Researcher: The target is a STAS domain-containing protein from Gammaproteobacteria.

Target sequence: MGNSMDPVHIEHTADTTHVALEAALGIRDARALHEKLNTVLAAATAIVIDGSRIERLDAAAMQVLAGFTRAARQRGLALTWHSPSPVLQQAARVLGLEIILEMAS

Starting minibinder: SVEEIAKKMLEVAKKIAKAKTKKEKEKLIKEFQKLAKELAKELGVKFKPFSPSASLAQLFFYVYEIFYNAGEFTEEMEEFLKAFSEISGFN

Here is the predicted structure of the unmutated complex.
């Protein structure tokens, strides 16, 4: 079971890794988010990121997410977003990270 | 050292955020890129040149990517994330 303070929940299936982002992500979560997402890069062949719970995040969290999506795609992993929240989409627009995140699928 | 390069880069980033003209900003971005190249060399990762028209967010992302490709979450990496939140005003 994950820690109740975990910024992300990761579930592996036979051919897909599901990454569920928690509702509030910020600089306090940056190290844990980075480290847990890195385990996905090592193990996954395909990734689904669920952004539907995001209610609040800061620029630091956005950079960590952008770095992850870039790294996954550079490794040739299929990565798709499931239901990025309006807050997440707005943050990506404001920070100019929409292209890097590629949340429209 | 990584720490000294990172400190200089944060100083330049603050100047970029305050730049009043396109010419001043482009000059500072070139300075930032020179430091980013030194950072990449120190960390043993490939350097990809920045766009001279990069936004502040894109510059911070490029630096974050350098740290990311080096493989460890470091104090300097965290300092860059904190600084971006402060400078961008997106908290």
């Amino acid at each position: 079971m994950g820690n109740s303070m975990d910024p992300v929940h990761i579930e592996h299936t036979a051919d897909t890794t599901h990454v569920a982002l928690e509702a509030a992500l910020g600089i306090r979560d940056a190290r844990a988010l980075h480290e847990k997402l890195n385990t996905v890069l090592a193990a996954a062949t395909a990734i689904v990121i669920d952004g539907s719970r995001i209610e609040r995040l800061d620029a630091a969290a956005m950079q960590v997410l952008a770095g992850f999506t870039r790294a996954a795609r550079q490794r040739g992993l299929a990565l798709t977003w499931h239901s990025p929240s309006p807050v997440l989409q707005q943050a990506a627009r404001v920070l100019g990270l929409e292209i890097i995140l590629e949340m429209a699928s | 050292s990584v720490e000294e390069i990172a400190k200089k880069m944060l100083e330049v980033a603050k100047k970029i955020a305050k730049a009043k003209t396109k010419k001043e900003k482009e000059k500072l971005i070139k300075e930032f890129q020179k430091l980013a190249k030194e950072l990449a060399k120190e960390l043993g990762v490939k350097f990809k040149p920045f766009s001279p028209s990069a936004s502040l967010a894109q510059l911070f992302f490029y630096v974050y990517e350098i740290f990311y490709n080096a493989g460890e979450f470091t104090e300097e990496m965290e300092e860059f994330l904190k600084a971006f939140s402060e400078i961008s005003g997106f908290n």

Modeller: All structures and binding outcomes here are computed rather than measured.

Researcher: The binder's M77, in helix 4, only grazes the target's H34. What does M77N do?

Modeller: It gives a large predicted loss, with no reliable placement of the binder. So light a contact doesn't explain that. Asparagine is a poor helix former and may disturb the binder's own structure.

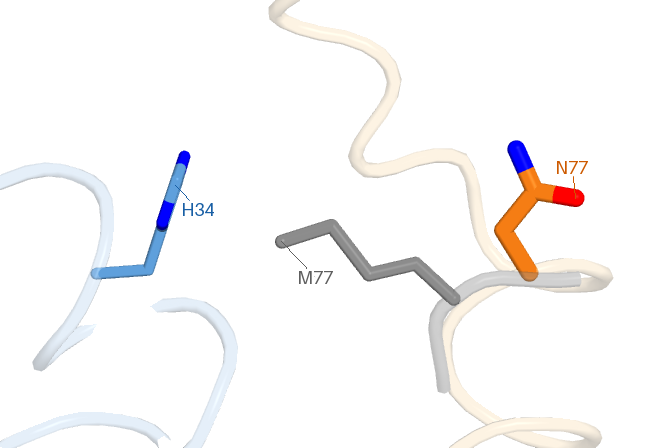
M77N overlaid on the parent's pose near target H34, with the old side chain gray, the new one orange and target residues blue. Each close-up shows one of several predicted models, with close polar atoms joined by dashes; the text counts only contacts that most of the models share.

Researcher: Binder E65, in helix 3, forms a salt bridge with target R70 and a hydrogen bond to Q74. F90, in a loop, lies against the target's D58, A59, A91, V94 and L95, with a backbone hydrogen bond to A59. What about E65H with F90W?

Modeller: The modelled interaction gets much weaker, and the pose is uncertain. Histidine gives up the negative charge and tryptophan may crowd the site, but either could be responsible.

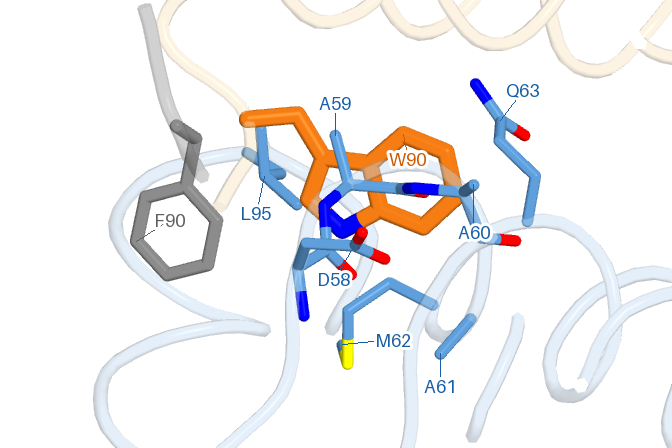
F90W overlaid on the parent's pose near target D58, A59 and L95.

Researcher: And F90H alone, putting a different ring against those same five target residues?

Modeller: That variant is predicted to bind more weakly. H90 keeps the target's D58 and A59 but loses A91, V94, L95 and the backbone hydrogen bond. A polar ring probably suits this hydrophobic patch poorly.

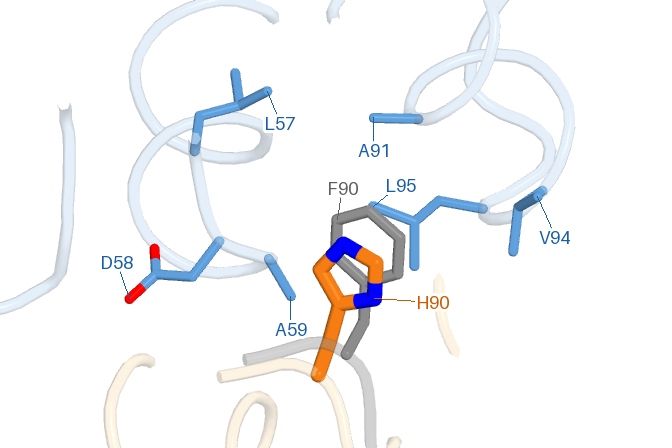
F90H with target D58, A59, A91, V94 and L95.

Researcher: The binder's A57, in helix 3, rests on target L95. How does A57S fare?

Modeller: It scores far below the parent sequence in the prediction, and no dependable pose emerges. Serine adds only a hydroxyl, which may be costly to bury against a leucine.

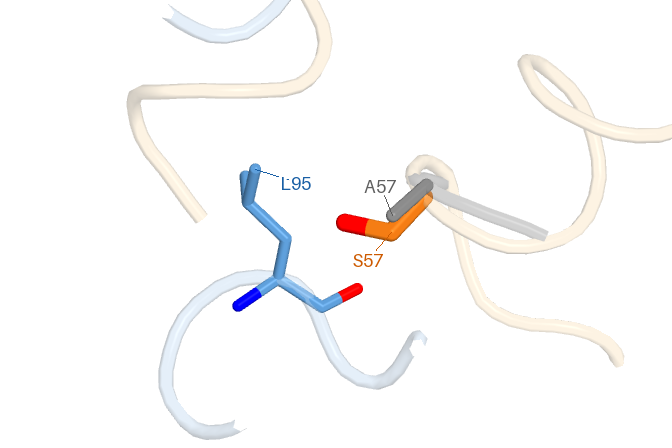
A57S overlaid on the parent's pose beside target L95.

Researcher: What if that alanine against target L95 becomes glutamine, A57Q?

Modeller: Again there is a large predicted loss and no clear docking arrangement. With both a short and a long polar residue faring badly, the spot seems to prefer something nonpolar, and perhaps small.

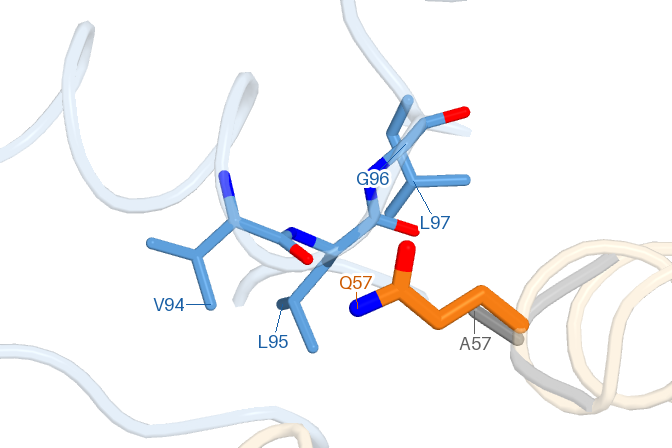
A57Q overlaid on the parent's pose near target V94, L95, G96 and L97.

Researcher: Take E65R with M77Q, replacing the binder's partner for target R70 and Q74 and its light contact with H34.

Modeller: The pair is predicted to bind far more weakly, with the pose unresolved. An arginine facing the target's R70 could be repelled. However, the earlier substitution at binder position 77 is damaging by itself, so charge may not be the cause.

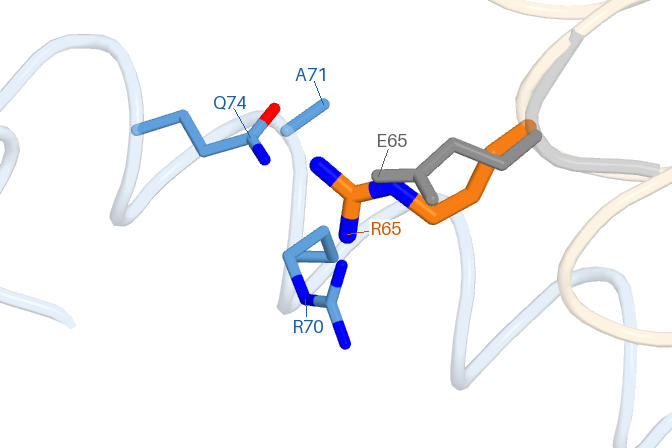
E65R overlaid on the parent's pose near target R70, A71 and Q74.

Researcher: Binder F60, in helix 3, just brushes target Q63, while F90 covers the patch around A59 and L95. What happens with F60L and F90V?

Modeller: Predicted binding is about unchanged, so the parent sequence stays. L60 settles against the target's Q63, and V90 touches only A59 and L95. Binder Q58 gains a hydrogen bond to the backbone of target G96, while L81 and F84 lose some packing. A smaller hydrophobic residue seems tolerable at 90, though F60L may be compensating.

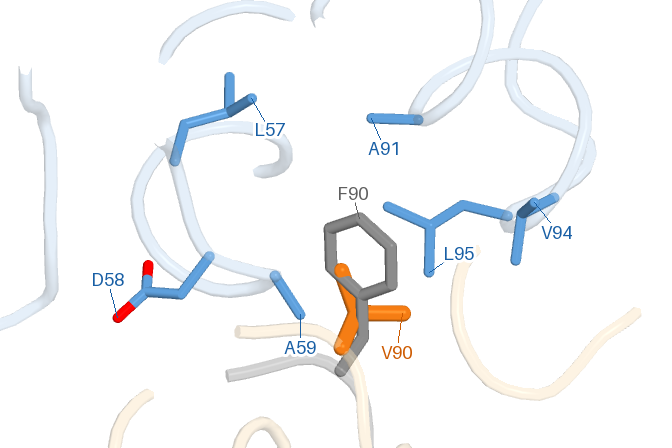
F90V with target A59, L95 and their neighbours.

Researcher: In helix 4, binder L81 sits against the target's A60 and Q63. What about L81F?

Modeller: The modelled interaction weakens sharply, and the binder has no trustworthy position. Phenylalanine is hydrophobic too, so shape is the likelier problem: a rigid ring may not fit where the leucine does.

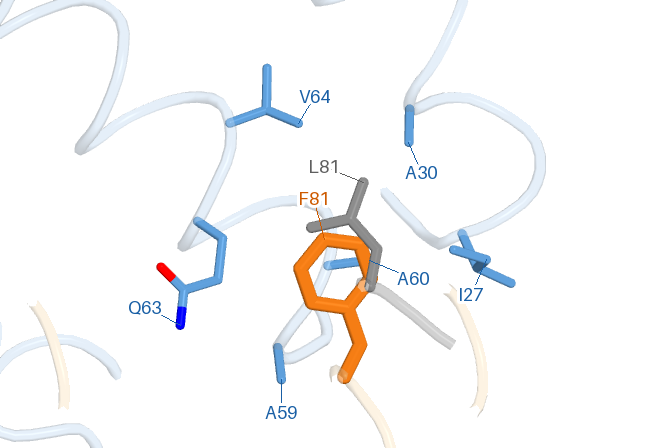
L81F with target I27, A60, Q63 and V64.

Researcher: Binder Y64, in helix 3, hydrogen-bonds to target H34 and lies over Q63, V64 and G67. Suppose Y64S is combined with F90K, at the patch around target L95.

Modeller: That brings a large predicted loss, without a credible pose. Serine removes a broad packing surface, and lysine brings a charge to a hydrophobic patch. This variant can't separate the two effects.

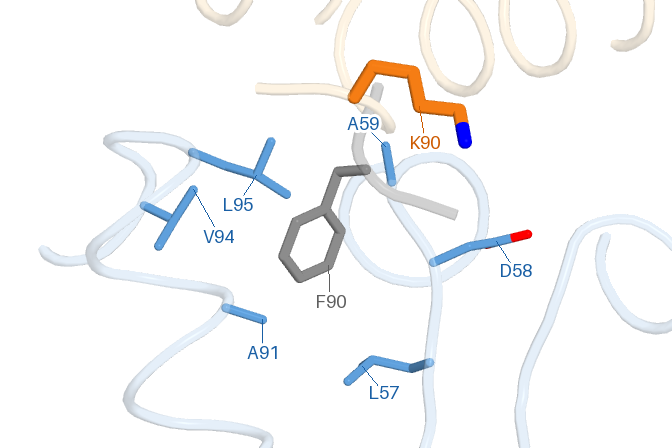
F90K overlaid on the parent's pose near target A59, A91, V94 and L95.

Researcher: Binder F61, in helix 3, contacts the target's A66, G67, R70 and I100. S85, in helix 4, hydrogen-bonds to the backbone of target A60. What do F61L and S85N do together?

Modeller: This variant is predicted to bind more tightly and becomes the parent sequence. L61 keeps those contacts except G67. N85 packs against the target's D58 and A60, and hydrogen-bonds to D58 and the backbones of A59 and A60. Its amide plausibly reaches more polar partners than serine can where that target helix begins, although neither substitution is tested alone.

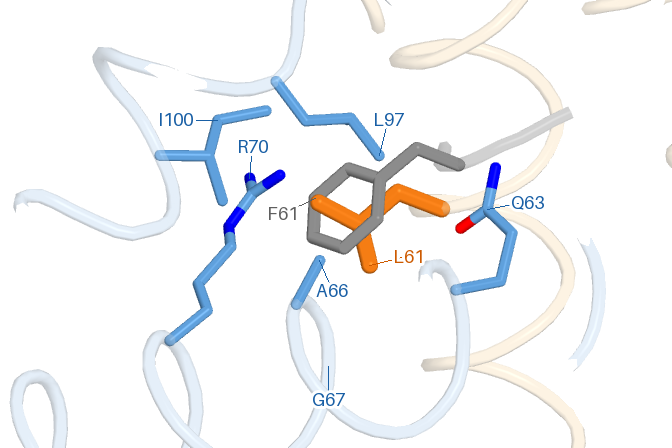
F61L with target A66, G67, R70 and I100.

Researcher: The binder's loop residue F73 covers target A30, R31 and H34, with a backbone hydrogen bond to R31. K82, in helix 4, leans on target I27. What about F73L with K82F?

Modeller: The predicted loss is large. L73 retains only the target's H34, and F82 scarcely reaches I27. Leucine may be too small to span that stretch of helix, but both sites lose contact, so either could account for it.

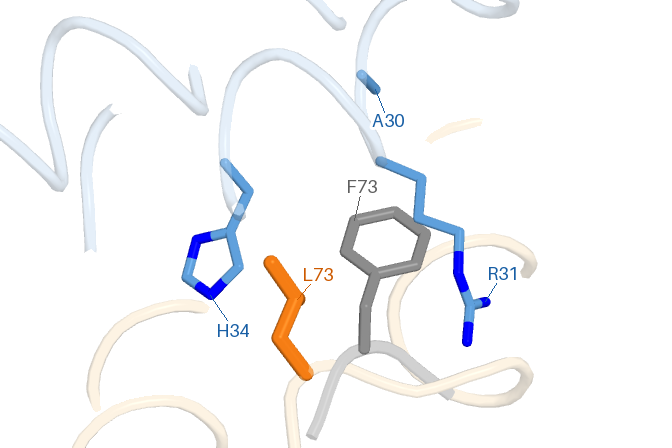
F73L with target A30, R31 and H34.

Researcher: Binder L61 now touches target A66, R70 and I100, and E65 still pairs with R70. How do L61I and E65I compare?

Modeller: They score about level with the parent sequence in the prediction and aren't kept. I61 touches the target's Q63, A66 and I100, while I65 packs against G67, R70 and A71. The salt bridge therefore looks dispensable in this combination, perhaps because nonpolar packing replaces it.

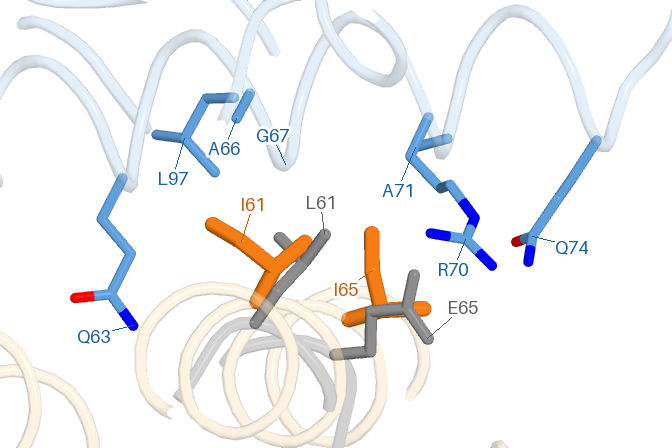
L61I and E65I with target Q63, A66, G67, R70 and A71.

Researcher: What of E65Q with F73K, changing the binder's salt bridge to target R70 and its ring over A30, R31 and H34?

Modeller: The modelled interaction gets far weaker, and no convincing pose remains. Lysine removes the ring and puts a positive charge near the target's R31, a plausible cause. Glutamine may contribute by dropping the salt bridge without adding a hydrophobic replacement.

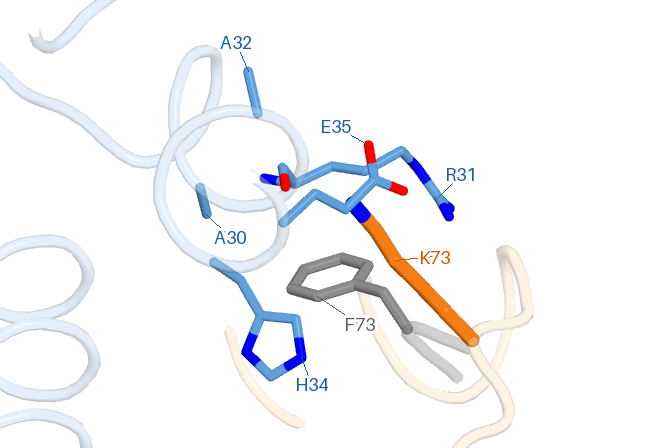
F73K overlaid on the parent's pose near target A30, R31 and H34.

Researcher: In this parent, binder Y64 bonds to target H34 and covers V64 and G67, while E65 pairs with R70. What do Y64F and E65A give?

Modeller: A predicted loss. F64 contacts the target's Q63 instead and has no hydroxyl for H34, while A65 hardly meets R70. Two polar interactions go at once with little in return, which probably matters, though their shares are unknown.

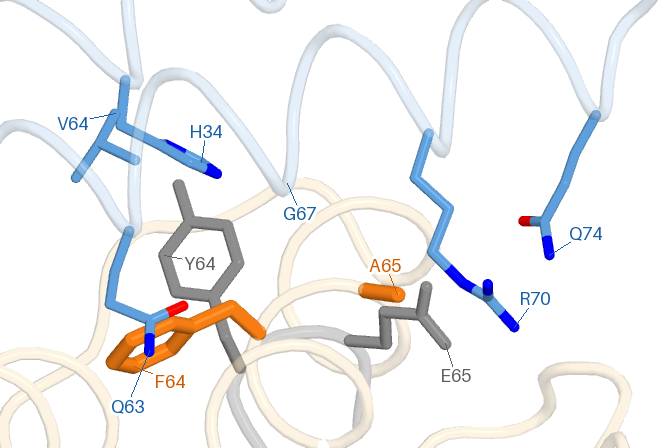
Y64F and E65A with target H34, Q63, V64, G67 and R70.

Researcher: And Y64S with K82Y, altering that same binder tyrosine and the lysine resting on target I27?

Modeller: The variant is predicted to bind much more weakly. Y82 still packs against the target's I27, whereas S64 makes only a glancing contact with Q63. That points toward the missing ring and hydrogen bond at binder position 64, without clearing K82Y.

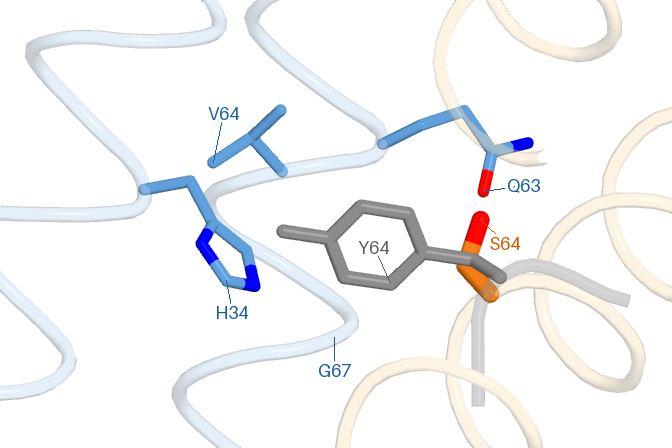
Y64S with target H34, Q63, V64 and G67.

Researcher: Binder F84, in helix 4, lies against the target's A59, Q63 and L95. What does F84M do?

Modeller: It leaves predicted binding essentially where it is, and the parent sequence stands. M84 keeps only target A59. Elsewhere, binder A57 gains packing on target L95 and Q58 bonds to the backbone of G96, while N85 loses packing on A60. Those changes may roughly cancel.

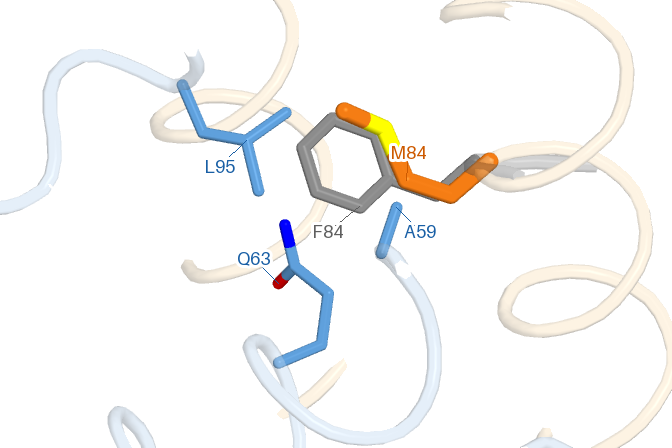
F84M with target A59, Q63 and L95.

Researcher: How about L61Q, at the binder's contact with target A66, R70 and I100?

Modeller: The modelled interaction hardly changes, so leucine stays. Q61 still touches the target's A66 and I100, though not R70. Glutamine's methylene groups may supply enough packing, suggesting a fairly permissive position.

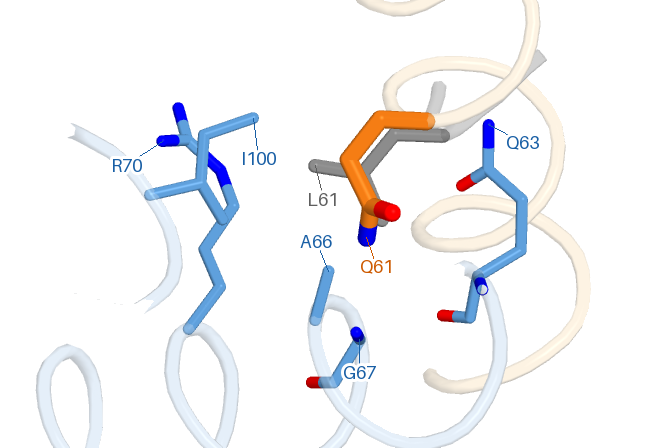
L61Q with target A66, R70 and I100.

Researcher: What if binder F84, against target A59, Q63 and L95, becomes leucine, F84L?

Modeller: That gives a predicted gain, and the variant becomes the parent sequence. L84 holds the target's A59 and Q63 but releases L95. Binder A57 now packs on L95, and S55 and Q58 hydrogen-bond to the backbones of target L95 and G96. Binder L81 and N85 each lose a little packing.

Removing the ring may let the start of helix 3 settle onto the target. Methionine allows some of this too, but leucine also retains target Q63 and brings the S55 bond, which may explain the difference.

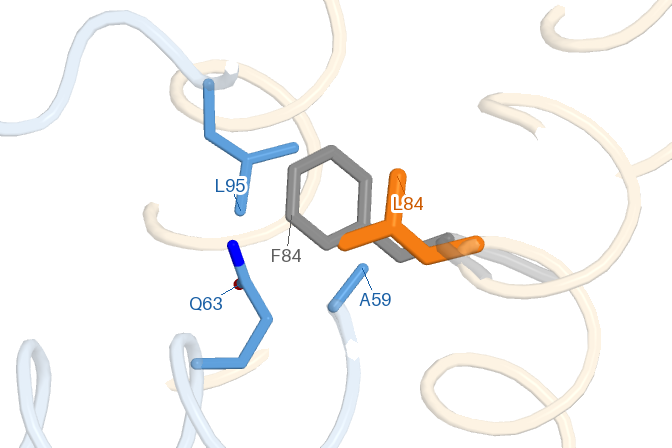
F84L with target A59, Q63 and L95.

Researcher: Binder L81 still rests on target A60 and Q63. What does L81Y do?

Modeller: It scores far below the parent sequence in the prediction. Y81 keeps both contacts and adds target I27, but binder F90 loses its backbone hydrogen bond to A59. Taken with L81F, this suggests that a ring here pushes the interface out of its preferred fit.

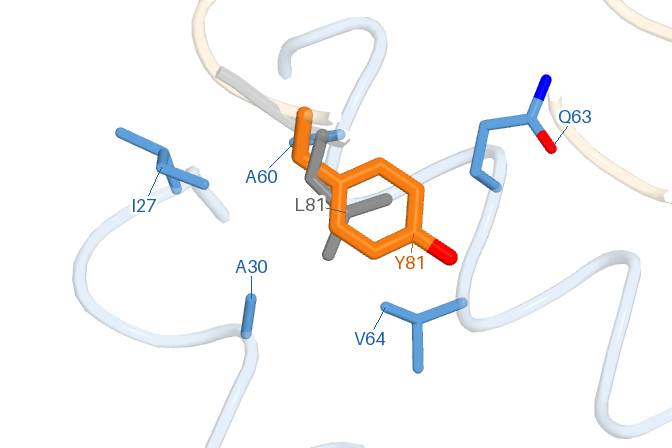
L81Y with target I27, A60 and Q63.

Researcher: Which design comes out best overall?

Modeller: The one carrying F61L, F84L and S85N. It is predicted to bind far more tightly than the starting design, with a confidently modelled interface.

Final sequence: SVEEIAKKMLEVAKKIAKAKTKKEKEKLIKEFQKLAKELAKELGVKFKPFSPSASLAQLFLYVYEIFYNAGEFTEEMEEFLKALNEISGFN

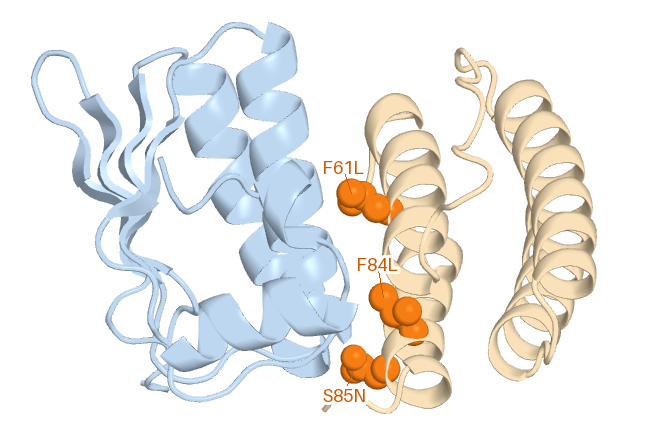
The whole final complex, with the target pale blue, the binder pale orange and side chains that differ from the start as orange spheres.

Researcher: What does this target want from a binder?

Modeller: The predictions favor closely fitted hydrophobic side chains supported by hydrogen bonds, many to the target's backbone. Binder position 57 does best with alanine against target L95, and 81 and 84 with leucines against A59, A60 and Q63. Position 90 suits a hydrophobic residue such as phenylalanine on the patch formed by target A91, V94 and L95. Asparagine at 85 bonds to target D58 and the adjoining backbone, though its predicted gain comes paired with F61L.

Around target H34, the predictions favor keeping binder Y64 and F73, although the evidence comes from double substitutions. Binder Y68 also packs there and bonds to target N38, but is never varied. Position 61 accepts several side chains, and 65 can meet target R70 with glutamate or, alongside L61I, isoleucine.

The things to avoid in the binder are polar residues at 57 and 90, aromatic rings at 81, and probably positive charges facing target R31 or R70. Binder M77 is also best left alone, since replacing it brings a large predicted loss despite its slight contact with the target.